Fitting a nanobody to a Fulvivirga response regulator

A binder at this site has to handle a surface that mixes oily and charged groups. On the target, a response regulator from Fulvivirga, aromatic and aliphatic side chains lie among lysines, an arginine and aspartates, spread over helices, strands and loops. Covering the oily parts can pay, but any polar group stripped of its water along the way needs a new partner.

The binder is a 112-residue nanobody, and each round tries one or more substitutions on the working design, the best version so far. All structures and binding effects here come from computation, not experiment.

The target, possibly one domain of a larger protein: MTLDVIDKKSLKVVLIDDDDISSFIYRKIIEKSGVRSDHVKTFLKGEDGLNYLSNILSDTEEFPDLILLDINMPVMDGWGFLEAYGEKIWPNLEKRVVLCMLSSSVYQEDIKRAYSFTHVNDYVSKPLTTNTLEKLLAKHFGD

The starting nanobody: EVQLVESGGGLVQAGGSLRLSCVASGITNYFRSRAWYRQPPGNERDWVATIDSEQRIYADSVKGRFTVSRDNAKNTLYLQMNSLEPEDTATYYCWDRTARIWGQGTLVTVSS

A model of the two together, with the target as the first chain:
């Protein structure tokens, strides 16, 4: 097994989670892992996250490498986000983007639903911890 | 670059079995999350199964009849299809979720 060192300073991360407290904690965990603070962008609403991504779609340098998406959000939940993302963003992506669902649910139906989307790369149980994030980064960005 | 090539499709009678293969080249760590999809004649592509390092997940329509597996040494993903039904007739595609690349597909026809 050959696992190369991940260049975390170059990673750009978008977090979409409607819970202010969770968003703050997860941002700190992401920054503590080595991701630059100016490379982490958080959105409390799915619509705002989607609009941001749409606006920077052609800017491959700014577009995130990792999207962490909460399922349970008001108005536009994670499922609605996935559908809109798949329609408006995913077909035109010009870089490798890892989309990871965050959920408190262990229901197999939710896991199956997430993986029925071609643009979903992973499904991780909340809460996001330092260990869980490190494993996620190694899995998707480690060689 | 990642290239995916499916094989193993063909004509089989209902109740029969087939094993599909998907050989990947140009990738070493992207085998963690791969999936099978199928496109029935005149319909959209439907998800069949996903394999990653931690789990194997199946669509309800194939659960118990299909098994996804892989051989890391050969960089090959397999779909073992048992108890085939006419409704399983489709072109089957391999999908690498990380590289976001499709194979060319392999046709499976299940006759009654």
């Amino acid at each position: 097994m050959t696992l190369d060192v991940i260049d975390k300073k170059s990673l750009k991360v978008v977090l979409i989670d409607d819970d202010d407290i969770s968003s703050f904690i997860y941002r700190k965990i992401i920054e503590k892992s080595g991701v630059r603070s100016d490379h982490v962008k958080t959105f409390l609403k799915g619509e705002d996250g989607l609009n941001y991504l749409s606006n920077i779609l052609s800017d491959t340098e700014e577009f995130p490498d990792l999207i962490l998406l909460d399922i349970n959000m008001p108005v536009m939940d994670g499922w609605g986000f996935l559908e809109a993302y798949g329609e408006k963003i995913w077909p035109n992506l010009e870089k490798r983007v890892v989309l990871c669902m965050l959920s408190s649910s262990v229901y197999q139906e939710d896991i199956k639903r997430a993986y029925s989307f071609t643009h979903v790369n992973d499904y991780v149980s909340k809460p996001l911890t330092t260990n869980t994030l490190e494993k996620l980064l190694a899995k998707h960005f480690g060689d | 670059e990642v290239q995916l090539v499916e094989s193993g499709g063909g004509l089989v009678q209902a109740g029969g079995s087939l094993r599909l293969s998907c050989v990947a080249s140009g990738i070493t760590n992207y085998f963690r999350s791969r999936a099978w999809y199928r496109q029935p004649p005149g319909n959209e592509r439907d998800w069949v199964a996903t394999i990653d390092s931690e789990q194997r997940i199946y669509a309800d329509s194939v659960k118990g009849r299909f098994t996804v597996s892989r051989d890391n040494a050969k960089n090959t993903l397999y779909l073992q299809m048992n108890s085939l039904e006419p409704e399983d007739t489709a072109t089957y595609y391999c999908w690498d979720r990380t590289a976001r690349i499709w194979g060319q597909g392999t046709l499976v026809t299940v006759s009654s």

Residues are numbered sequentially along each chain, not by an antibody scheme. Substitutions are always in the nanobody, whose three binding loops are CDR1, CDR2 and CDR3.

Q: The starting nanobody has no reliable placement on the target, so T98 in CDR3 has no contacts to describe. What does T98F do?

A: It gives a better predicted binder, which becomes the working design. F98 rests against target R96. A broad ring can cover more of an arginine side chain than threonine can, which may help the loop settle.

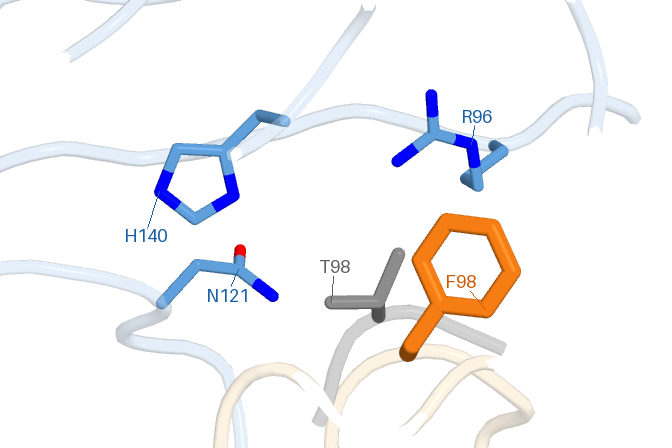
T98F near target R96, N121 and H140, with the old side chain in gray, the new one in orange and target residues in blue. Only one of the repeated predictions is pictured each time, with dashes for its possible hydrogen bonds; only those that persist from model to model count as bonds in the text.

Q: D52 in CDR2 hydrogen-bonds to target Y115 and forms a salt bridge with K139, close to the like-charged D122. R97 in CDR3 touches target Y115 and hydrogen-bonds to the backbone of Y115, F117, T118 and V120. How does D52E/R97T fare?

A: The pair is predicted to be harmful and is dropped. The nanobody no longer docks in a dependable way. Threonine is probably too short to reach those backbone groups, but the simultaneous change at 52 could also be responsible.

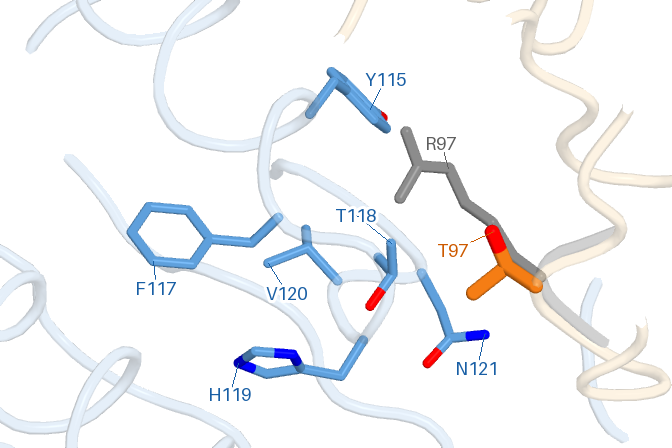
R97T beside the target stretch that includes Y115, F117, T118 and V120.

Q: Q55 in CDR2 only grazes target I111, while R97 holds the target backbone from Y115 to V120. What comes of Q55L/R97K?

A: This is a better predicted binder, and both substitutions are carried forward. L55 lies against target Y115, as nanobody D52 now does too. K97 bonds to the backbone of target Y115, F117 and V120 and touches T118. Leucine suits an aromatic neighbor and lysine's ammonium group suits backbone carbonyls, so either could explain the gain.

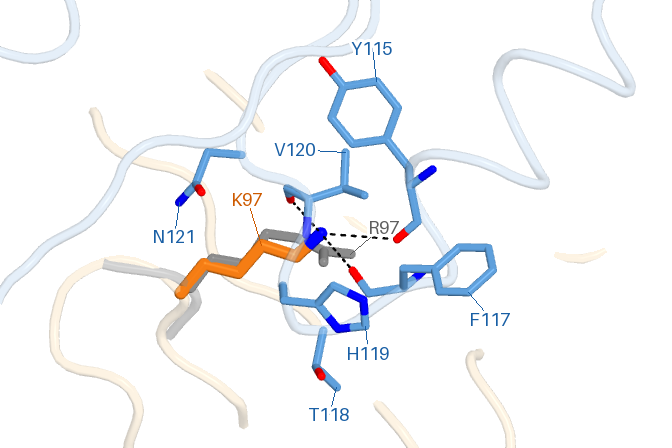
R97K with target Y115, F117, T118, V120 and N121.

Q: I57 in CDR2 sits against target K112 and Y115. Does I57L make a difference?

A: It is predicted to be harmless but no improvement, so I57 stays. Leucine keeps both neighbors and also reaches target I111. This patch seems to accept either branching pattern.

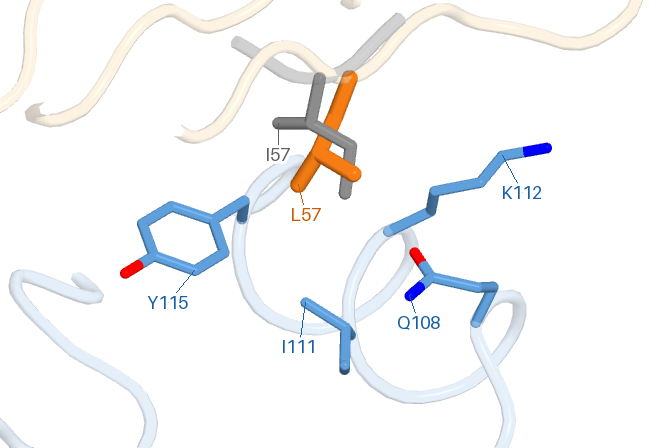
I57L among target Q108, I111, K112 and Y115.

Q: Y58 in CDR2 makes only glancing contact with target K112. What about Y58S?

A: Predicted binding is essentially unchanged, and the working design keeps Y58. Serine brushes K112 just as lightly, suggesting that the ring contributes little to the interface.

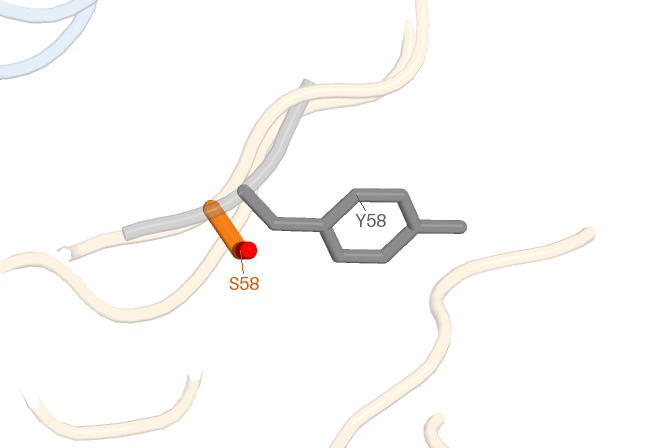
Y58S, with no target residue close enough to draw.

Q: N29 in CDR1 skims target K139, and F98 rests on target L3 and R96. How does N29S/F98R compare?

A: The pair is predicted to be harmless, with no gain, and is not kept. S29 has no lasting contact. R98 lies against target R96 despite their like charges and forms a salt bridge with D143, while nanobody K97 loses its bond to Y115 and its contact with T118. Gains and losses may cancel.

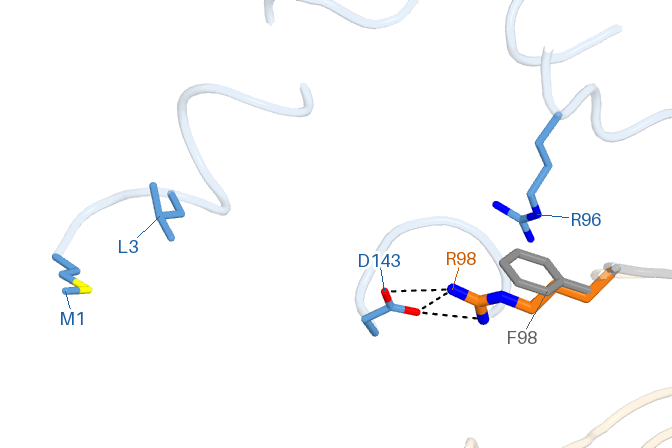
F98R with target M1, L3, R96 and D143.

Q: R100 in CDR3 hydrogen-bonds to the backbone of target W90 and L93. What happens with R100I?

A: The result is a much poorer predicted binder, so R100 stays. Isoleucine only brushes W90, and nanobody K97 loses contact with target T118. W90 and L93 have oily side chains, but arginine engages their backbone, and a hydrocarbon side chain cannot supply those bonds.

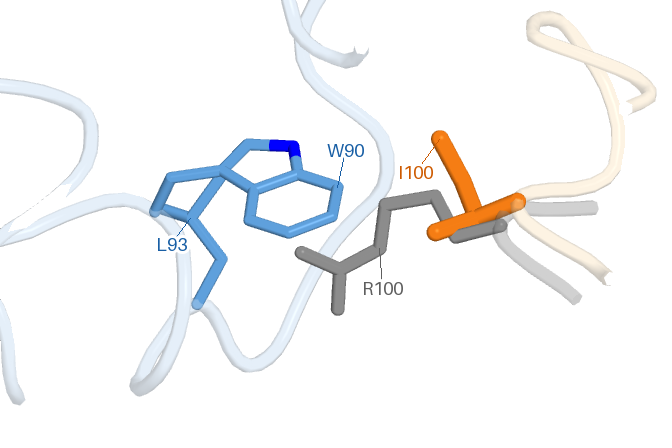
R100I next to target W90 and L93.

Q: G26 in CDR1 makes slight contact with target M1. What is the effect of G26L?

A: It is predicted to be neutral and is set aside. Leucine finds no consistent partner on the target, so the added bulk probably buries nothing useful.

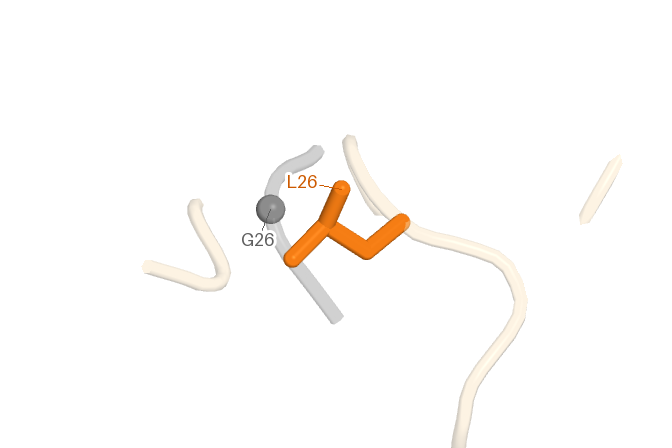
G26L, with no target residue near enough to show.

Q: R32 in CDR1 hydrogen-bonds to the backbone of target H140 and lies near the like-charged R96. How does R32K do?

A: The swap is predicted to be harmless, though it brings no benefit and R32 remains. Lysine bonds to the backbone of target K139 instead. Either long, positive side chain appears able to serve this helix end.

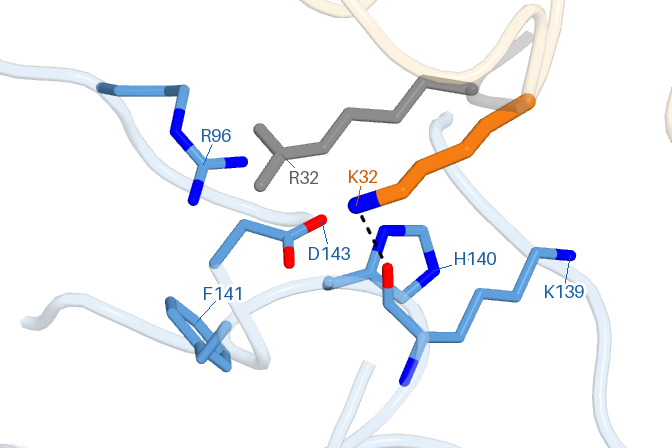
R32K near target R96, K139, H140 and D143.

Q: N29 lightly touches target K139, and R100 bonds to the backbone of target W90 and L93. What does N29H/R100I give?

A: It gives a poorer predicted binder and is dropped. H29 meets target D143, nanobody R32 leans on K139, and F98 gains a backbone hydrogen bond to R96. I100, however, has no lasting contact. Given its effect alone, R100I is the likely culprit, and the new contacts do not make up for it.

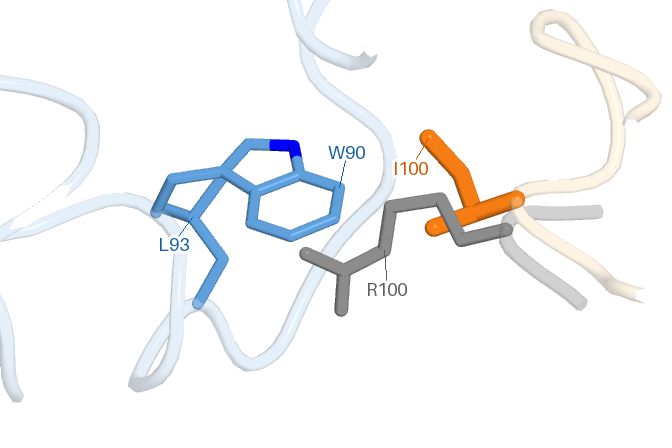
R100I, from the N29H/R100I pair, with target W90 and L93.

Q: R32 bonds to the backbone of target H140 with the positive R96 nearby, and F98 touches target L3 and R96. What is the verdict on R32E/F98H?

A: Together they are predicted to be harmful, and neither is kept. E32 forms a salt bridge with R96 and a hydrogen bond with H140. H98 touches R96 and hydrogen-bonds to it, but no longer meets L3. Losing the backbone bond at 32 or the oilier ring at 98 may outweigh these attractive pairings; this round cannot say which.

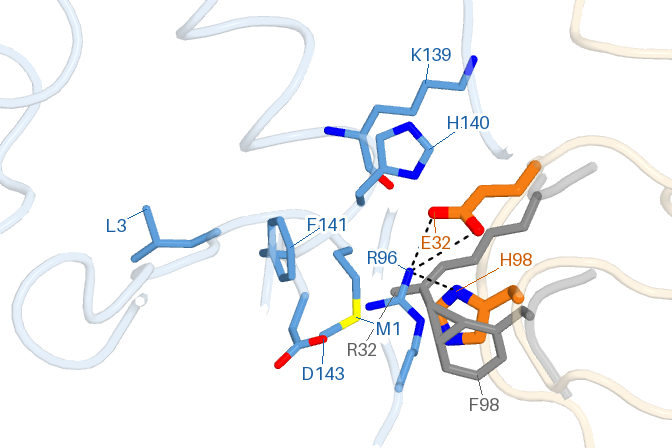
R32E and F98H with target L3, R96, K139, H140 and D143.

Q: R100 still reaches the backbone of target W90 and L93. How does R100G turn out?

A: This variant is a poorer predicted binder, and arginine is retained. Glycine makes no stable contact with the target. Since removing the side chain also hurts, the trouble with isoleucine is probably more than bulk: both lack arginine's hydrogen bonds.

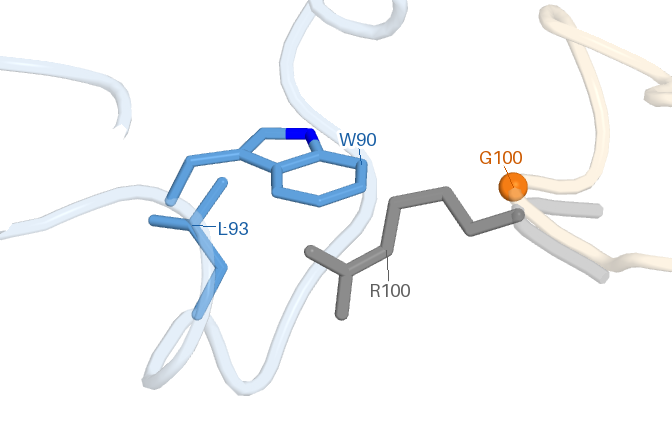
R100G alongside target W90 and L93.

Q: D52 touches and hydrogen-bonds to target Y115, and pairs with K139 near the negative D122. What does D52E do alone?

A: It is predicted to be very harmful, so D52 stays. Glutamate keeps the salt bridge and still touches Y115, with D122 still close, but the hydrogen bond to Y115 disappears. The extra methylene probably stops the carboxylate from serving both partners. This substitution may also account for some of the damage from D52E/R97T.

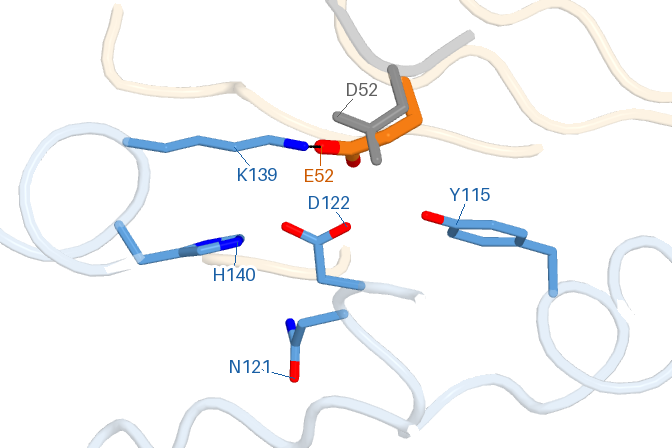
D52E among target Y115, D122 and K139.

Q: I27 in CDR1 has no regular partner on the target, while R100 bonds to the backbone of target W90 and L93. How does I27Y/R100M fare?

A: The combination is a poorer predicted binder and is discarded. Y27 finds no partner either. M100 lies against W90 without the backbone bonds, and nanobody K97 loses contact with target T118. Tyrosine's share is unknown, but the result fits the idea that length without a hydrogen-bond donor is not enough at 100.

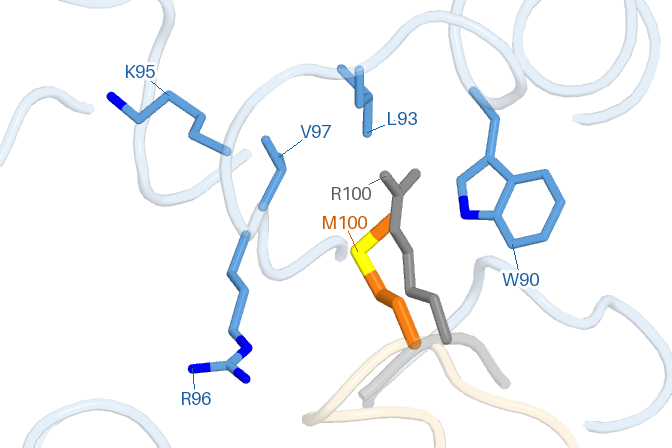
R100M with target W90, L93, K95 and R96.

Q: F98 lies against target L3 and R96. What follows from F98W?

A: The substitution is predicted to be helpful and joins the working design. W98 keeps the contact with R96, adds a hydrogen bond to it through its own backbone, and bonds to the backbone of target H140. Nanobody R32 now bonds to the backbone of target K139 and is no longer close to R96. Tryptophan likely fits because it combines a broad ring with an NH donor that phenylalanine lacks.

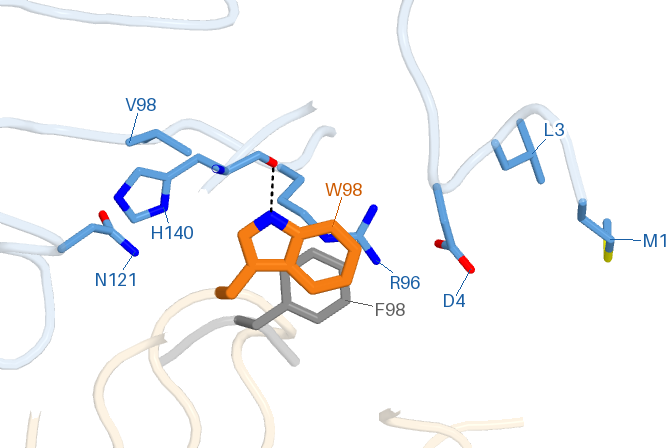
F98W surrounded by target L3, R96, N121 and H140.

Q: F31 in CDR1 just brushes target K139. Does F31R matter?

A: It is predicted to be harmless, with no advantage, and F31 stays. Arginine is just as marginal a neighbor to K139. Nanobody W98 gains contact with target L3 and loses its backbone bond to R96, with little apparent net effect.

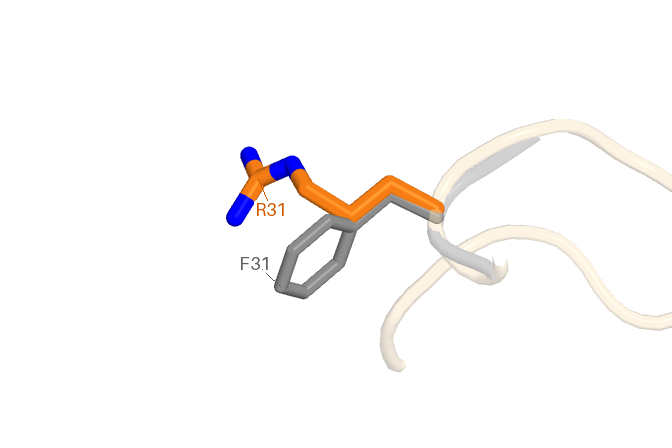
F31R, with no target residue within drawing range.

Q: R32 now hydrogen-bonds to the backbone of target K139. What about R32F?

A: The design becomes a poorer predicted binder, so R32 is kept. Phenylalanine settles against target K139 and H140 but cannot donate the bond. Nanobody N29 and W98 also lose their bonds to the backbone of K139 and H140, respectively. The ring seems to disturb a polar network that nonpolar contact cannot replace.

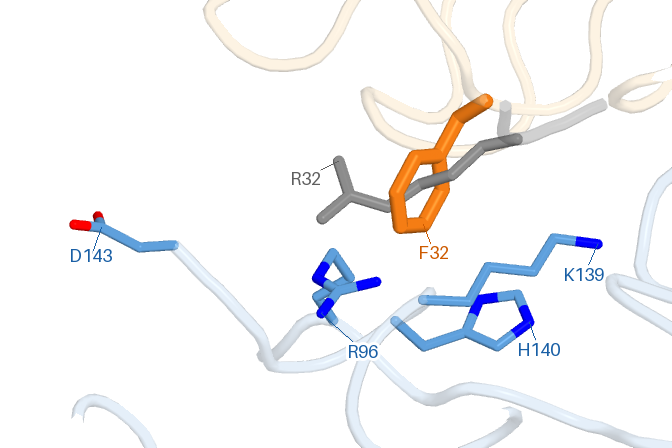
R32F beside target R96, K139, H140 and D143.

Q: In this working design, N29 also hydrogen-bonds to the backbone of target K139. What does N29F do?

A: It is predicted to be strongly harmful and is rejected. F29 has no persistent contact, nanobody T50 loses its bond to the backbone of target Y115, and W98 loses its backbone bond to R96. The ring may shift the whole nanobody. Serine was tolerated in N29S/F98R, when N29 only skimmed K139, so the cost could reflect bulk, the newer hydrogen bond, or both.

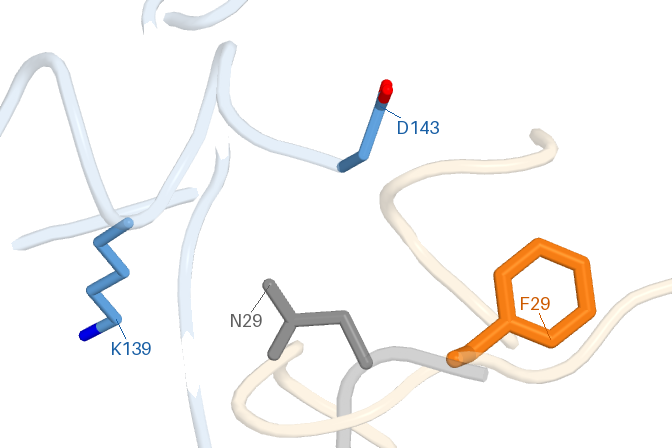
N29F near target K139 and D143.

The best design overall carries Q55L/R97K/T98W, with position 98 reached by way of phenylalanine. It is a far better predicted binder than the start, and its modelled interface is moderately confident.

The final nanobody: EVQLVESGGGLVQAGGSLRLSCVASGITNYFRSRAWYRQPPGNERDWVATIDSELRIYADSVKGRFTVSRDNAKNTLYLQMNSLEPEDTATYYCWDKWARIWGQGTLVTVSS

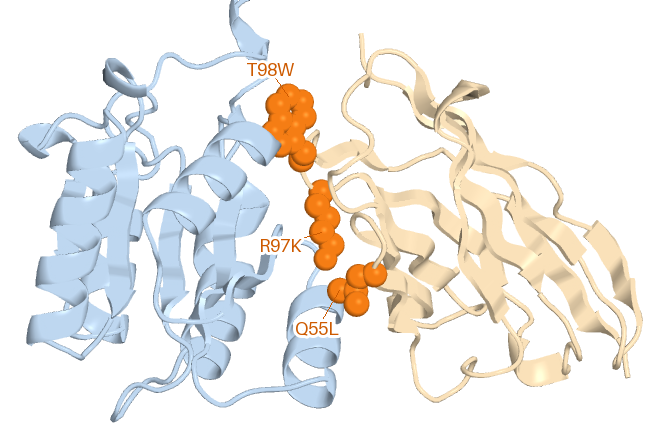
The whole final complex, with the target in pale blue, the nanobody in pale orange and the side chains that differ from the start as orange spheres.

For this target, the predictions favor side chains that donate hydrogen bonds to exposed backbone. In CDR3, that means lysine at 97 for target Y115, F117 and V120, arginine at 100 for W90 and L93, and tryptophan at 98 to cover R96 while bonding to H140. In CDR1, they favor asparagine at 29 and arginine or lysine at 32, facing the helix end at target K139.

Around target Y115, the models favor the short aspartate at 52, which also reaches K139, with leucine at 55 and isoleucine or leucine at 57. The gain from L55 is never separated from that of K97. Nanobody Y37, W47, T50, W95 and W102 add contacts mainly along the target stretch from K112 to T118, and D60 pairs with K112, though none of these is varied. Positions 26, 31 and 58 accept the changes tried without benefit.

The predictions argue against lengthening D52, replacing R100 with a nonpolar residue or glycine, and putting phenylalanine at 29 or 32. They also caution against trading a backbone hydrogen bond for a tempting salt bridge or oily contact.